Student: Which surface does this nanobody cover on the ImmA/IrrE family metallo-endopeptidase from Eubacteriales?

Target: MKKEEKNKLDKEEKNKLEKEAEIKALEFRKKYNIKEEPIDDIYSLAFAKEFFILKFPFKEEISGAYIEKKGRGDIKYKCIYINTAEPIGRLSFSFMHEIYHAFFEKSVDSSFSYNQSKDPVEIKANNFASYILIPRSYLVKRLNEISNGRLGWKISYNDLFKLQMEFKVSFIALVYAIDSLEEKIKPQNIGVFYKYKYKKYWGELERKSLAFDRRNNLNSCNLKIEWPRNFKENIEKNISMGISFRDELEDIFDFFEG

Starting nanobody: QVQLVETGGGLVQPGGSLRLSCTASGFTSSSALDNWVRQAPGKGLEWLSSIVSDLGVITYADSVKGRFTISRDNAKNTLYLQMNSLQPDDTAVYFCARLTLTSSGTFDSYWGQGTQVTVSS

Modelled complex:
């Protein structure tokens, strides 16, 4: 097979996976009444409340994980881990990536990275997260406003940082979403920004974004430790019912045993 | 054999101080989320503080912030909780708990047996 024919076939397979992920994202939006606009607090949405969401930083090369375990008394715990050693804007993406696995297809690989995985399931999970966090109809509207109808236009760092703050996503997630659009819509120079998929440039990106707007912390790591929001509520409910307090907490911690 | 052992509990007068220790043994991973949790008589478990052992990232519950200090000696594999300005409401069994992450993306959790702290006149 000629190199050009293999590249065309690989592109066709990638496009199929992206389309499948788009369909899943549309179905998910309809099911949970998620509007075609940027999401303020993804963790406050109804589907998110079905999970124990645990955030803490590790050095390991794992961005997140979905874990489902049977606890005591036939109680099932659904947990999503998010590694807060990553930039703040990547955390929502990691969360929606794991939501894909929880609702549609089990994970083959817990690592999160744009375009590093060749596994079709992981490619679909990444594209699903992108379509949920960066609705394309809203993105196109905003790009048309920035371009003011010009063809062959170029996008600036400042324009990208404004859009990043609107969507509350990682810079590189935004770049990939823009580059997925039709040629007549996307800016000529979008490919220039692909260098920020590499960690060695993340410090530069952080400095540039903060120099533009000190409120843009999306390219910074906050290294927070956050326990599941519903953890305390479950404990208080069990206290009122007279259930053993240690057993409940042990069930939650034991949820993470392999 | 993996084990966590708390020590340092006891009786202390209101306003006093106490330092708890939790010594870990048998662990192969250096990356861990270490926690202090307490259970007062007739109450549920209350999370107090966490530290990421290899990053030194720390967080506290509002109820103990400013009075309690979590720390870790990685060379001794020992977790500490320095408790100052103790009040009768701090009376509880104090547990250390460790959450570890494996390279396969699974978590294991471990608990100590607890140490009693009693704050009374």
């Amino acid at each position: 097979m000629k190199k050009e024919e293999k590249n065309k076939l690989d592109k066709e397979e990638k496009n199929k996976l992206e389309k499948e992920a788009e369909i899943k994202a549309l179905e998910f939006r309809k099911k949970y009444n998620i509007k075609e606009e940027p999401i303020d607090d993804i963790y406050s949405l109804a589907f998110a409340k079905e999970f124990f969401i645990l955030k803490f930083p590790f050095k390991e090369e794992i961005s997140g994980a979905y874990i489902e375990k049977k606890g005591r008394g036939d109680i099932k715990y659904k947990c999503i881990y998010i590694n807060t050693a990553e930039p703040i804007g990547r955390l929502s993406f990691s969360f929606m990536h794991e939501i894909y696995h929880a609702f549609f297809e089990k994970s083959v690989d817990s690592s999160f990275s744009y375009n590093q995985s060749k596994d079709p399931v992981e490619i679909k999970a990444n594209n699903f997260a992108s379509y949920i966090l960066i609705p394309r109809s809203y993105l196109v509207k905003r790009l048309n406003e920035i371009s003011n109808g010009r063809l062959g236009w170029k996008i600036s760092y400042n324009d990208l940082f404004k859009l990043q703050m609107e969507f509350k996503v990682s810079f590189i997630a935004l770049v990939y979403a823009i580059d997925s659009l039709e040629e007549k819509i996307k800016p000529q120079n979008i490919g220039v920004f692909y260098k920020y998929k590499y960690k060695k440039y993340w410090g530069e990106l952080e400095r540039k974004s903060l120099a533009f707007d000190r409120r843009n912390n999306l390219n910074s790591c906050n290294l927070k430790i956050e326990w599941p929001r519903n953890f305390k509520e479950n404990i208080e409910k069990n206290i009122s019912m007279g259930i053993s307090f240690r057993d409940e907490l042990e069930d939650i911690f034991d949820f993470f045993e392999g | 054999q993996v084990q966590l052992v708390e020590t340092g509990g006891g009786l202390v007068q209101p306003g006093g101080s106490l330092r708890l220790s939790c010594t870990a043994s048998g662990f192969t991973s250096s990356s861990a989320l270490d926690n202090w949790v307490r259970q007062a008589p007739g109450k549920g478990l209350e999370w107090l503080s966490s530290i990421v052992s290899d990053l030194g990232v720390i967080t506290y519950a509002d109820s103990v912030k400013g009075r309690f200090t979590i720390s870790r000696d990685n060379a001794k594999n020992t977790l500490y909780l320095q408790m100052n300005s103790l009040q009768p409401d701090d009376t509880a069994v104090y547990f250390c708990a460790r959450l570890t992450l494996t390279s396969s993306g699974t978590f294991d959790s471990y608990w100590g047996q607890g140490t009693q702290v009693t704050v009374s006149s």

Tutor: A largely hydrophobic one. CDR1 and CDR2 lie across target Phe56, Pro57, Ile225 and Trp227, CDR3 reaches target Phe58, Tyr81 and Phe256, and the framework meets the target's C-terminal region. The structures and binding effects here are computed predictions, not experimental findings. Numbering is sequential along each chain, with no antibody scheme, and residues are the binder's unless I say target.

Student: What do the replacements Thr100Asn and Phe107Tyr do?

Tutor: This variant is predicted to bind more weakly than the start. Thr100 has no lasting contact, but Phe107 nestles among target Phe56, Phe58, Tyr81 and Phe256. An added hydroxyl may suit that greasy pocket poorly, though the variant cannot be placed reliably.

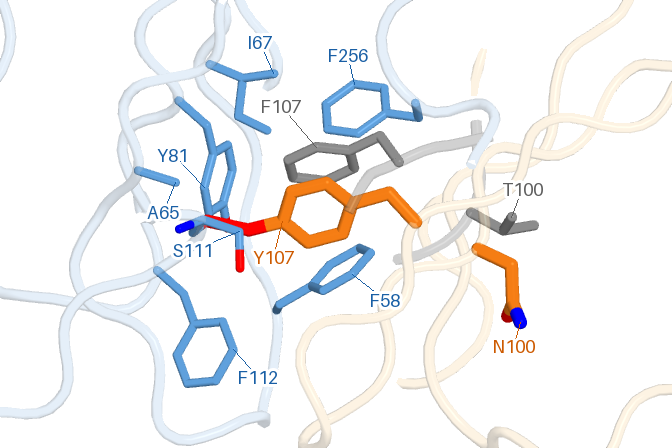
Phe107Tyr and Thr100Asn near target Phe58, Tyr81 and Phe256, with old side chains gray, new ones orange and target residues blue. Dashes in these pictures mark polar contacts in a single prediction; only those that persist from model to model count as bonds in the text.

Student: And Ser50Ile with Asp108Gly?

Tutor: They are predicted to destabilize the complex greatly, leaving its geometry uncertain. Isoleucine lacks the hydroxyl with which Ser50 hydrogen-bonds to target Trp227, and glycine may loosen the backbone where Asp108 pairs with target Phe256.

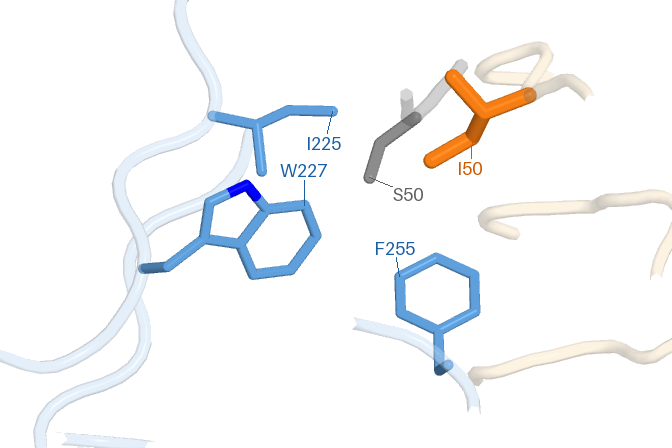
Ser50Ile beside target Ile225, Trp227 and Phe255.

Student: How about Thr102Trp and Phe107Thr?

Tutor: The variant is predicted to bind far more weakly, with no dependable placement. Threonine is probably too small and polar for the pocket around Phe107. Thr102 has no regular partner, but tryptophan's bulk there could also interfere.

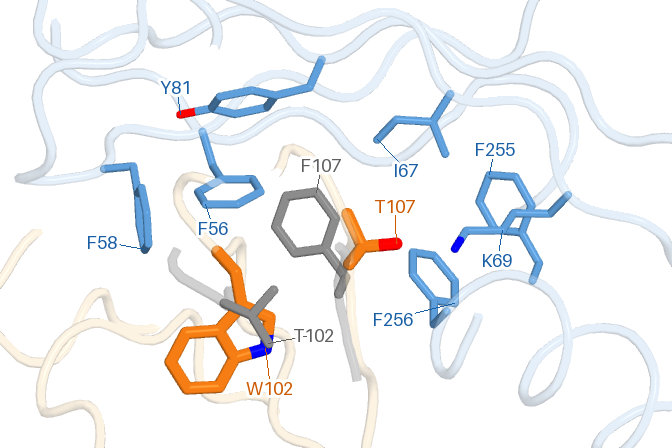
Phe107Thr and Thr102Trp with target Phe56, Tyr81 and Phe256.

Student: What follows from Val57Trp plus Leu101Met?

Tutor: A large predicted destabilization. Val57 fits against target Pro57, Leu223 and Ile225, where tryptophan may be too big. Leu101 meets target Phe58, Glu60 and Ile62, and flexible methionine might fit less snugly. The new contacts are unresolved.

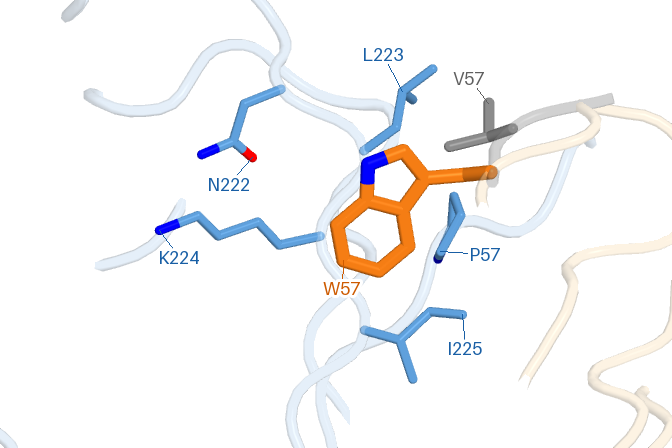
Val57Trp near target Pro57, Leu223 and Ile225.

Student: What about Ser31Tyr and Thr59Tyr?

Tutor: This pair is predicted to bind much more weakly than the start. Ser31 grazes target Phe58 and Glu60, while Thr59 rests on target Ile225. Large rings could crowd either site, although no trustworthy structure shows it.

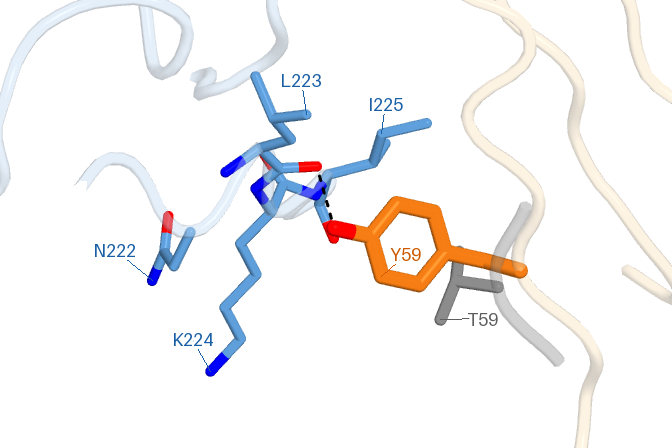
Thr59Tyr beside target Leu223, Lys224 and Ile225.

Student: And Ile58Thr with Phe107Leu?

Tutor: The variant is predicted to bind more tightly and becomes the running best. Leu107 stays hydrophobic, touching target Ile67 and Phe256, but gives up phenylalanine's other contacts and backbone hydrogen bonds. Thr58 newly brushes target Ile225. Leu101 gains target Tyr81, while Leu55 loses target Phe58 and Val57 loses target Pro57. These mixed changes don't clearly explain the gain.

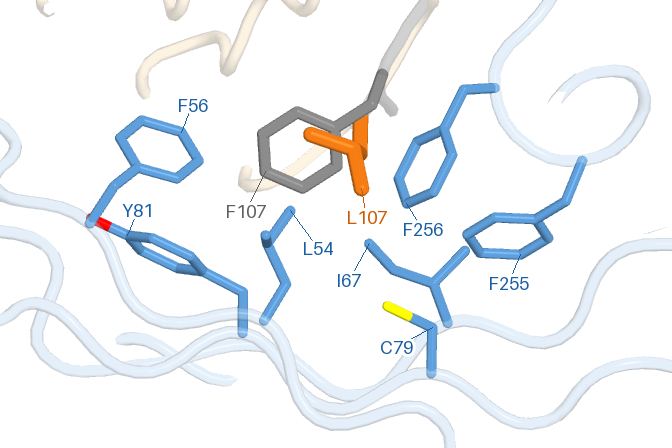
Phe107Leu among target Phe56, Ile67, Tyr81 and Phe256.

Student: On that background, what do Val52Ile and Gly105Gln do?

Tutor: They are predicted to destabilize the complex. Ile52 keeps target Pro57 and Ile225 and adds target Phe56. Gln105 meets target Ala65, but glycine's backbone hydrogen bond to target Ser110 disappears, perhaps outweighing the extra packing.

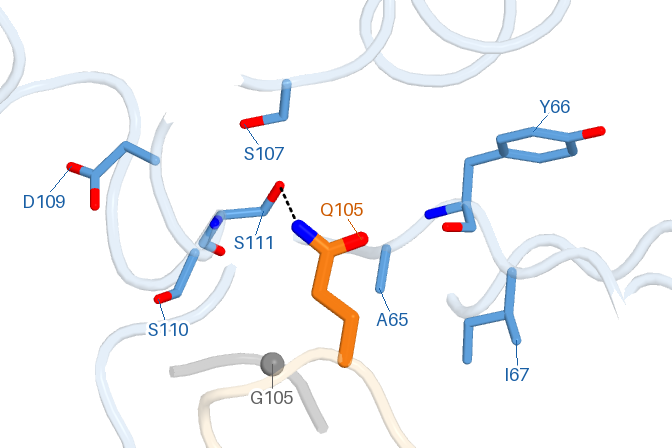
Gly105Gln near target Ala65, Ile67 and Ser110.

Student: How do Asp54Tyr and Leu99Trp fare?

Tutor: That variant is predicted to bind more weakly than the running best. Either residue at 54 only skims target Lys59. Trp99 keeps leucine's contact with target Phe256 and adds target Phe52, Leu54 and Phe255, so the contacts leave the loss unexplained.

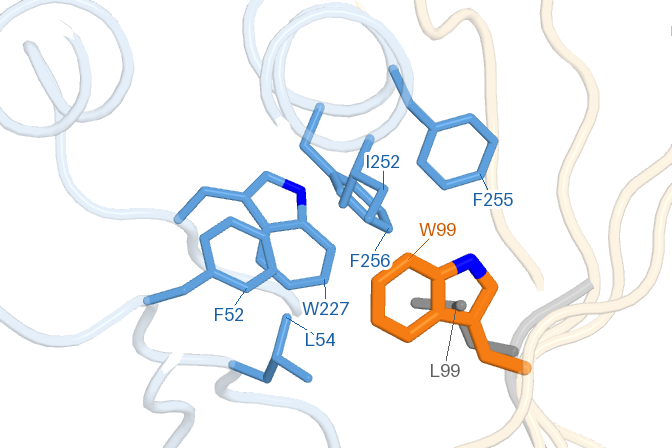
Leu99Trp among target Phe52, Leu54, Phe255 and Phe256.

Student: What about Ser31Thr with Leu33Asp?

Tutor: The complex is predicted to be far less stable, and its arrangement is unclear. Ser31 lies against target Phe58, and Leu33 against target Phe56 and Ile225. Threonine is a mild change, so I suspect the cost of burying aspartate's charge on nonpolar surface.

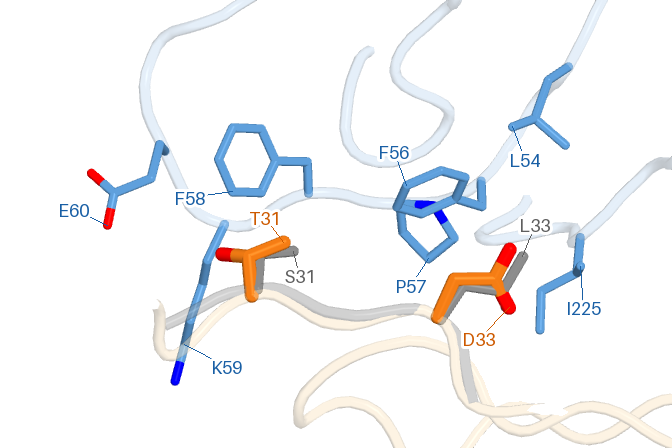
Leu33Asp and Ser31Thr, overlaid on the earlier pose, near target Phe56, Phe58 and Ile225.

Student: And Leu33Ile with Leu99Arg?

Tutor: The nanobody is predicted to bind much more weakly, without a reliable orientation. Arginine brings charge to where Leu99 touches target Phe256. Isoleucine remains hydrophobic, but its branching could disturb the fit against target Phe56 and Ile225.

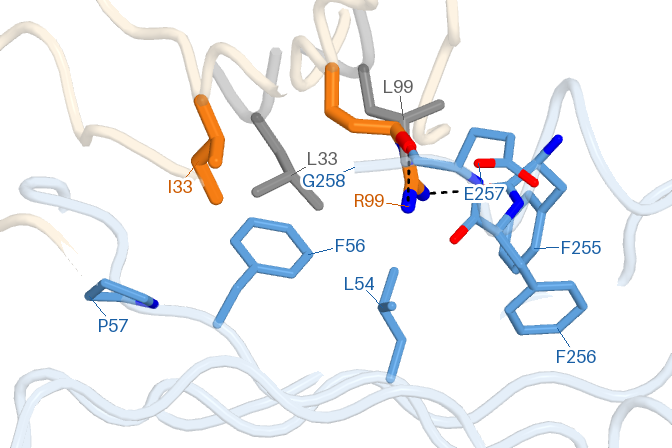
Leu99Arg and Leu33Ile with target Leu54, Phe56 and Phe256.

Student: What happens with Leu101Gln and Gly105Lys?

Tutor: They are predicted to destabilize the complex severely. Polar glutamine probably substitutes poorly for Leu101 against target Phe58 and Tyr81, and lysine may upset Gly105's backbone bond to target Ser110. Where the new side chains settle is uncertain.

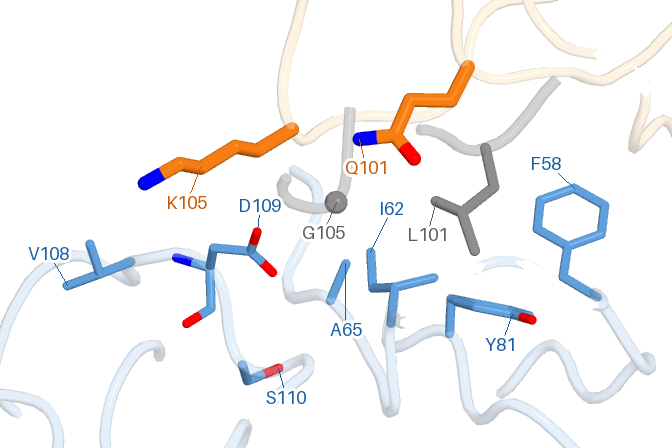
Leu101Gln and Gly105Lys near target Phe58, Tyr81 and Ser110.

Student: How about Ser31Ala, Leu101Asn, Ser103Met and Asp108Phe together?

Tutor: This variant is predicted to bind far more weakly and has no convincing placement. Leu101 again turns polar beside target Phe58 and Tyr81, a plausible cause. Ser31 also leans on target Phe58, while Ser103 and Asp108 make only glancing contacts, but any of these replacements could contribute.

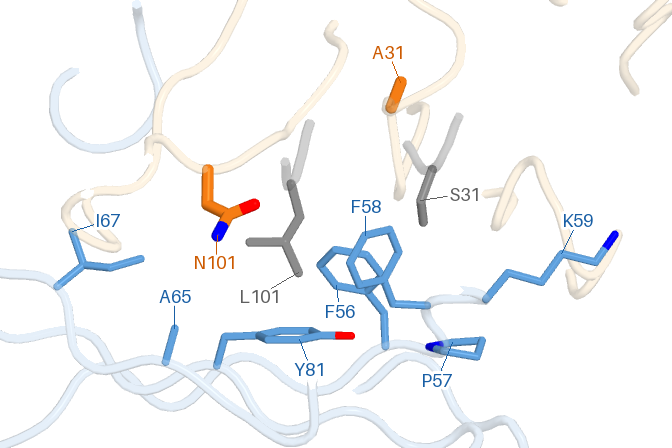
Leu101Asn and Ser31Ala, overlaid on the earlier pose, with target Phe58, Lys59 and Tyr81.

Student: And Val57Leu with Leu107Tyr?

Tutor: Strong destabilization is predicted, with the geometry unresolved. Tyrosine brings a hydroxyl to where Leu107 meets target Ile67 and Phe256, possibly the same problem as in the earlier Tyr107 variant. The longer Leu57 might also crowd valine's partners, target Leu223 and Ile225.

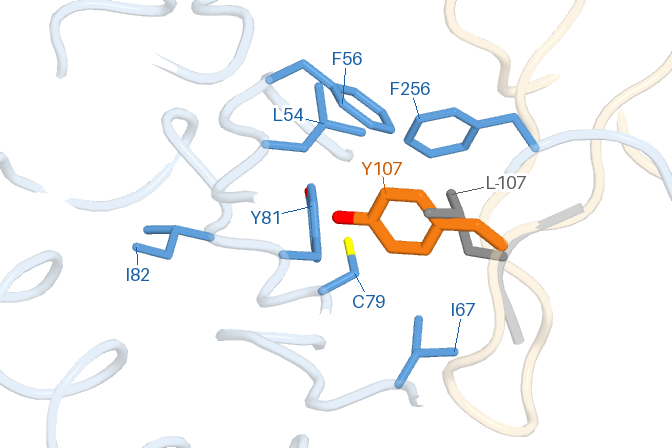
Leu107Tyr, overlaid on the earlier pose, among target Ile67, Tyr81 and Phe256.

Student: What about Leu55Tyr and Leu107Phe?

Tutor: They are predicted to stabilize the complex, and both join Thr58 in the running best. Leu55 touches target Pro57 and Lys59, whereas tyrosine's ring also covers target Phe58, Ala85 and Leu223. The restored Phe107 adds target Phe56 and Tyr81 and regains backbone hydrogen bonds with target Phe256, Glu257 and Gly258. Val37, Val52 and Val57 gain packing too. Either ring could account for the improvement.

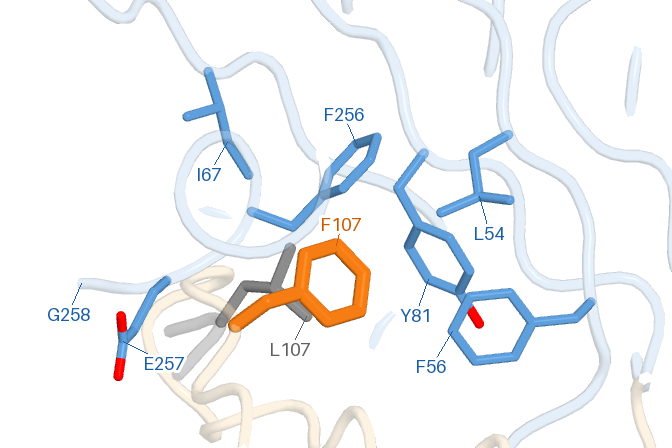
Leu107Phe among target Phe56, Ile67, Tyr81 and Phe256.

Student: How do Ala32Gly, Tyr55Leu, Gly105Arg and Ser109Leu compare?

Tutor: That variant is predicted to bind more weakly. Leu55 gives up the ring's extra reach, and Leu109 loses serine's contact with target Phe253 and hydrogen bond to target Asp254. Position 32 still just grazes target Phe58. The binder shifts, and framework Val37 and Leu45 lose packing. Arg105 now lies against target Asp109 and Ser110, and Phe107 gains target Cys79, apparently without compensating.

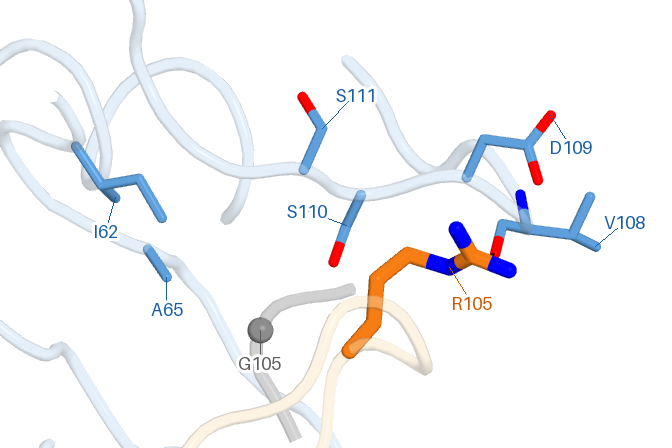
Gly105Arg near target Ala65, Asp109 and Ser110.

Student: And Ser31Asp, Tyr55Phe, Leu99Phe and Ser109Asp?

Tutor: This variant is predicted to bind more tightly and becomes the running best. Asp31 sits more closely than serine against target Phe58 and Lys59, hydrogen-bonding to the lysine's backbone. Phe55 keeps tyrosine's partners, suggesting the hydroxyl is dispensable. Phe99 exchanges target Phe56 and Phe256 for target Leu54 and Trp227, and Asp109 trades serine's contacts for a salt bridge with target Lys69. The binder also shifts: Leu45 moves from target Phe245 to target Phe255, and Phe107's backbone bonds to target Lys69. No single replacement can take the credit.

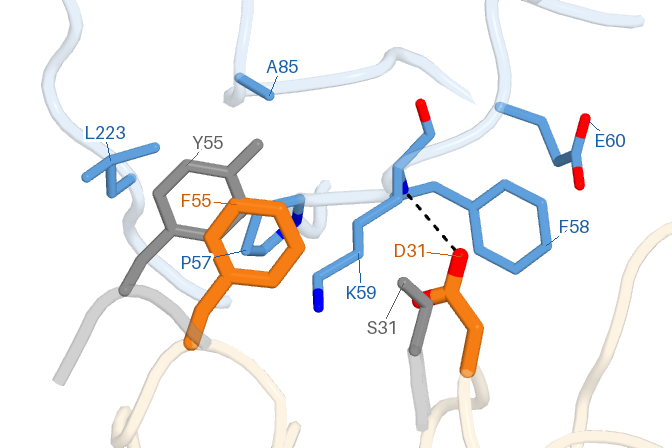
Tyr55Phe and Ser31Asp beside target Pro57, Phe58, Lys59, Ala85 and Leu223.

Student: Which design is best overall?

Tutor: That one: QVQLVETGGGLVQPGGSLRLSCTASGFTSSDALDNWVRQAPGKGLEWLSSIVSDFGVTTYADSVKGRFTISRDNAKNTLYLQMNSLQPDDTAVYFCARFTLTSSGTFDDYWGQGTQVTVSS

It differs from the start by Ser31Asp, Leu55Phe, Ile58Thr, Leu99Phe and Ser109Asp. It is predicted to bind far more tightly than the start, with moderate confidence in the modelled interface.

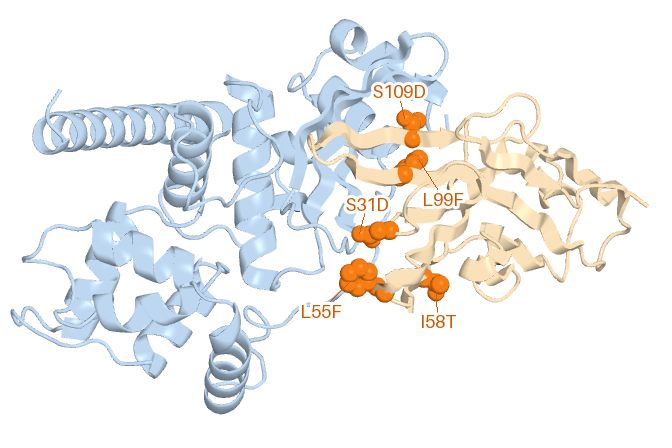
The whole final complex, with the target pale blue, the binder pale orange and side chains that differ from the start as orange spheres.

Student: So what does this target want from a binder?

Tutor: The predictions favor a well-fitted hydrophobic core, though the replacements come in groups, so each preference is an inference. That means leucine at 33 against target Phe56 and Ile225, leucine at 101 against target Phe58 and Tyr81, and phenylalanine or leucine at 107 beside target Ile67. They favor an aromatic ring at 55 and compact valine at 57, both over target Pro57, with leucine or phenylalanine at 99.

Around that core, they favor keeping Ser50, Thr59 and Gly105 small, with aspartates at 31 and 109 near target Lys59 and Lys69. They argue against charge at 33 or 99, polar side chains at 101, tyrosine or threonine at 107, and extra bulk at 57, 59 or 105. Additional contacts alone, as with Trp99, do not ensure tighter predicted binding.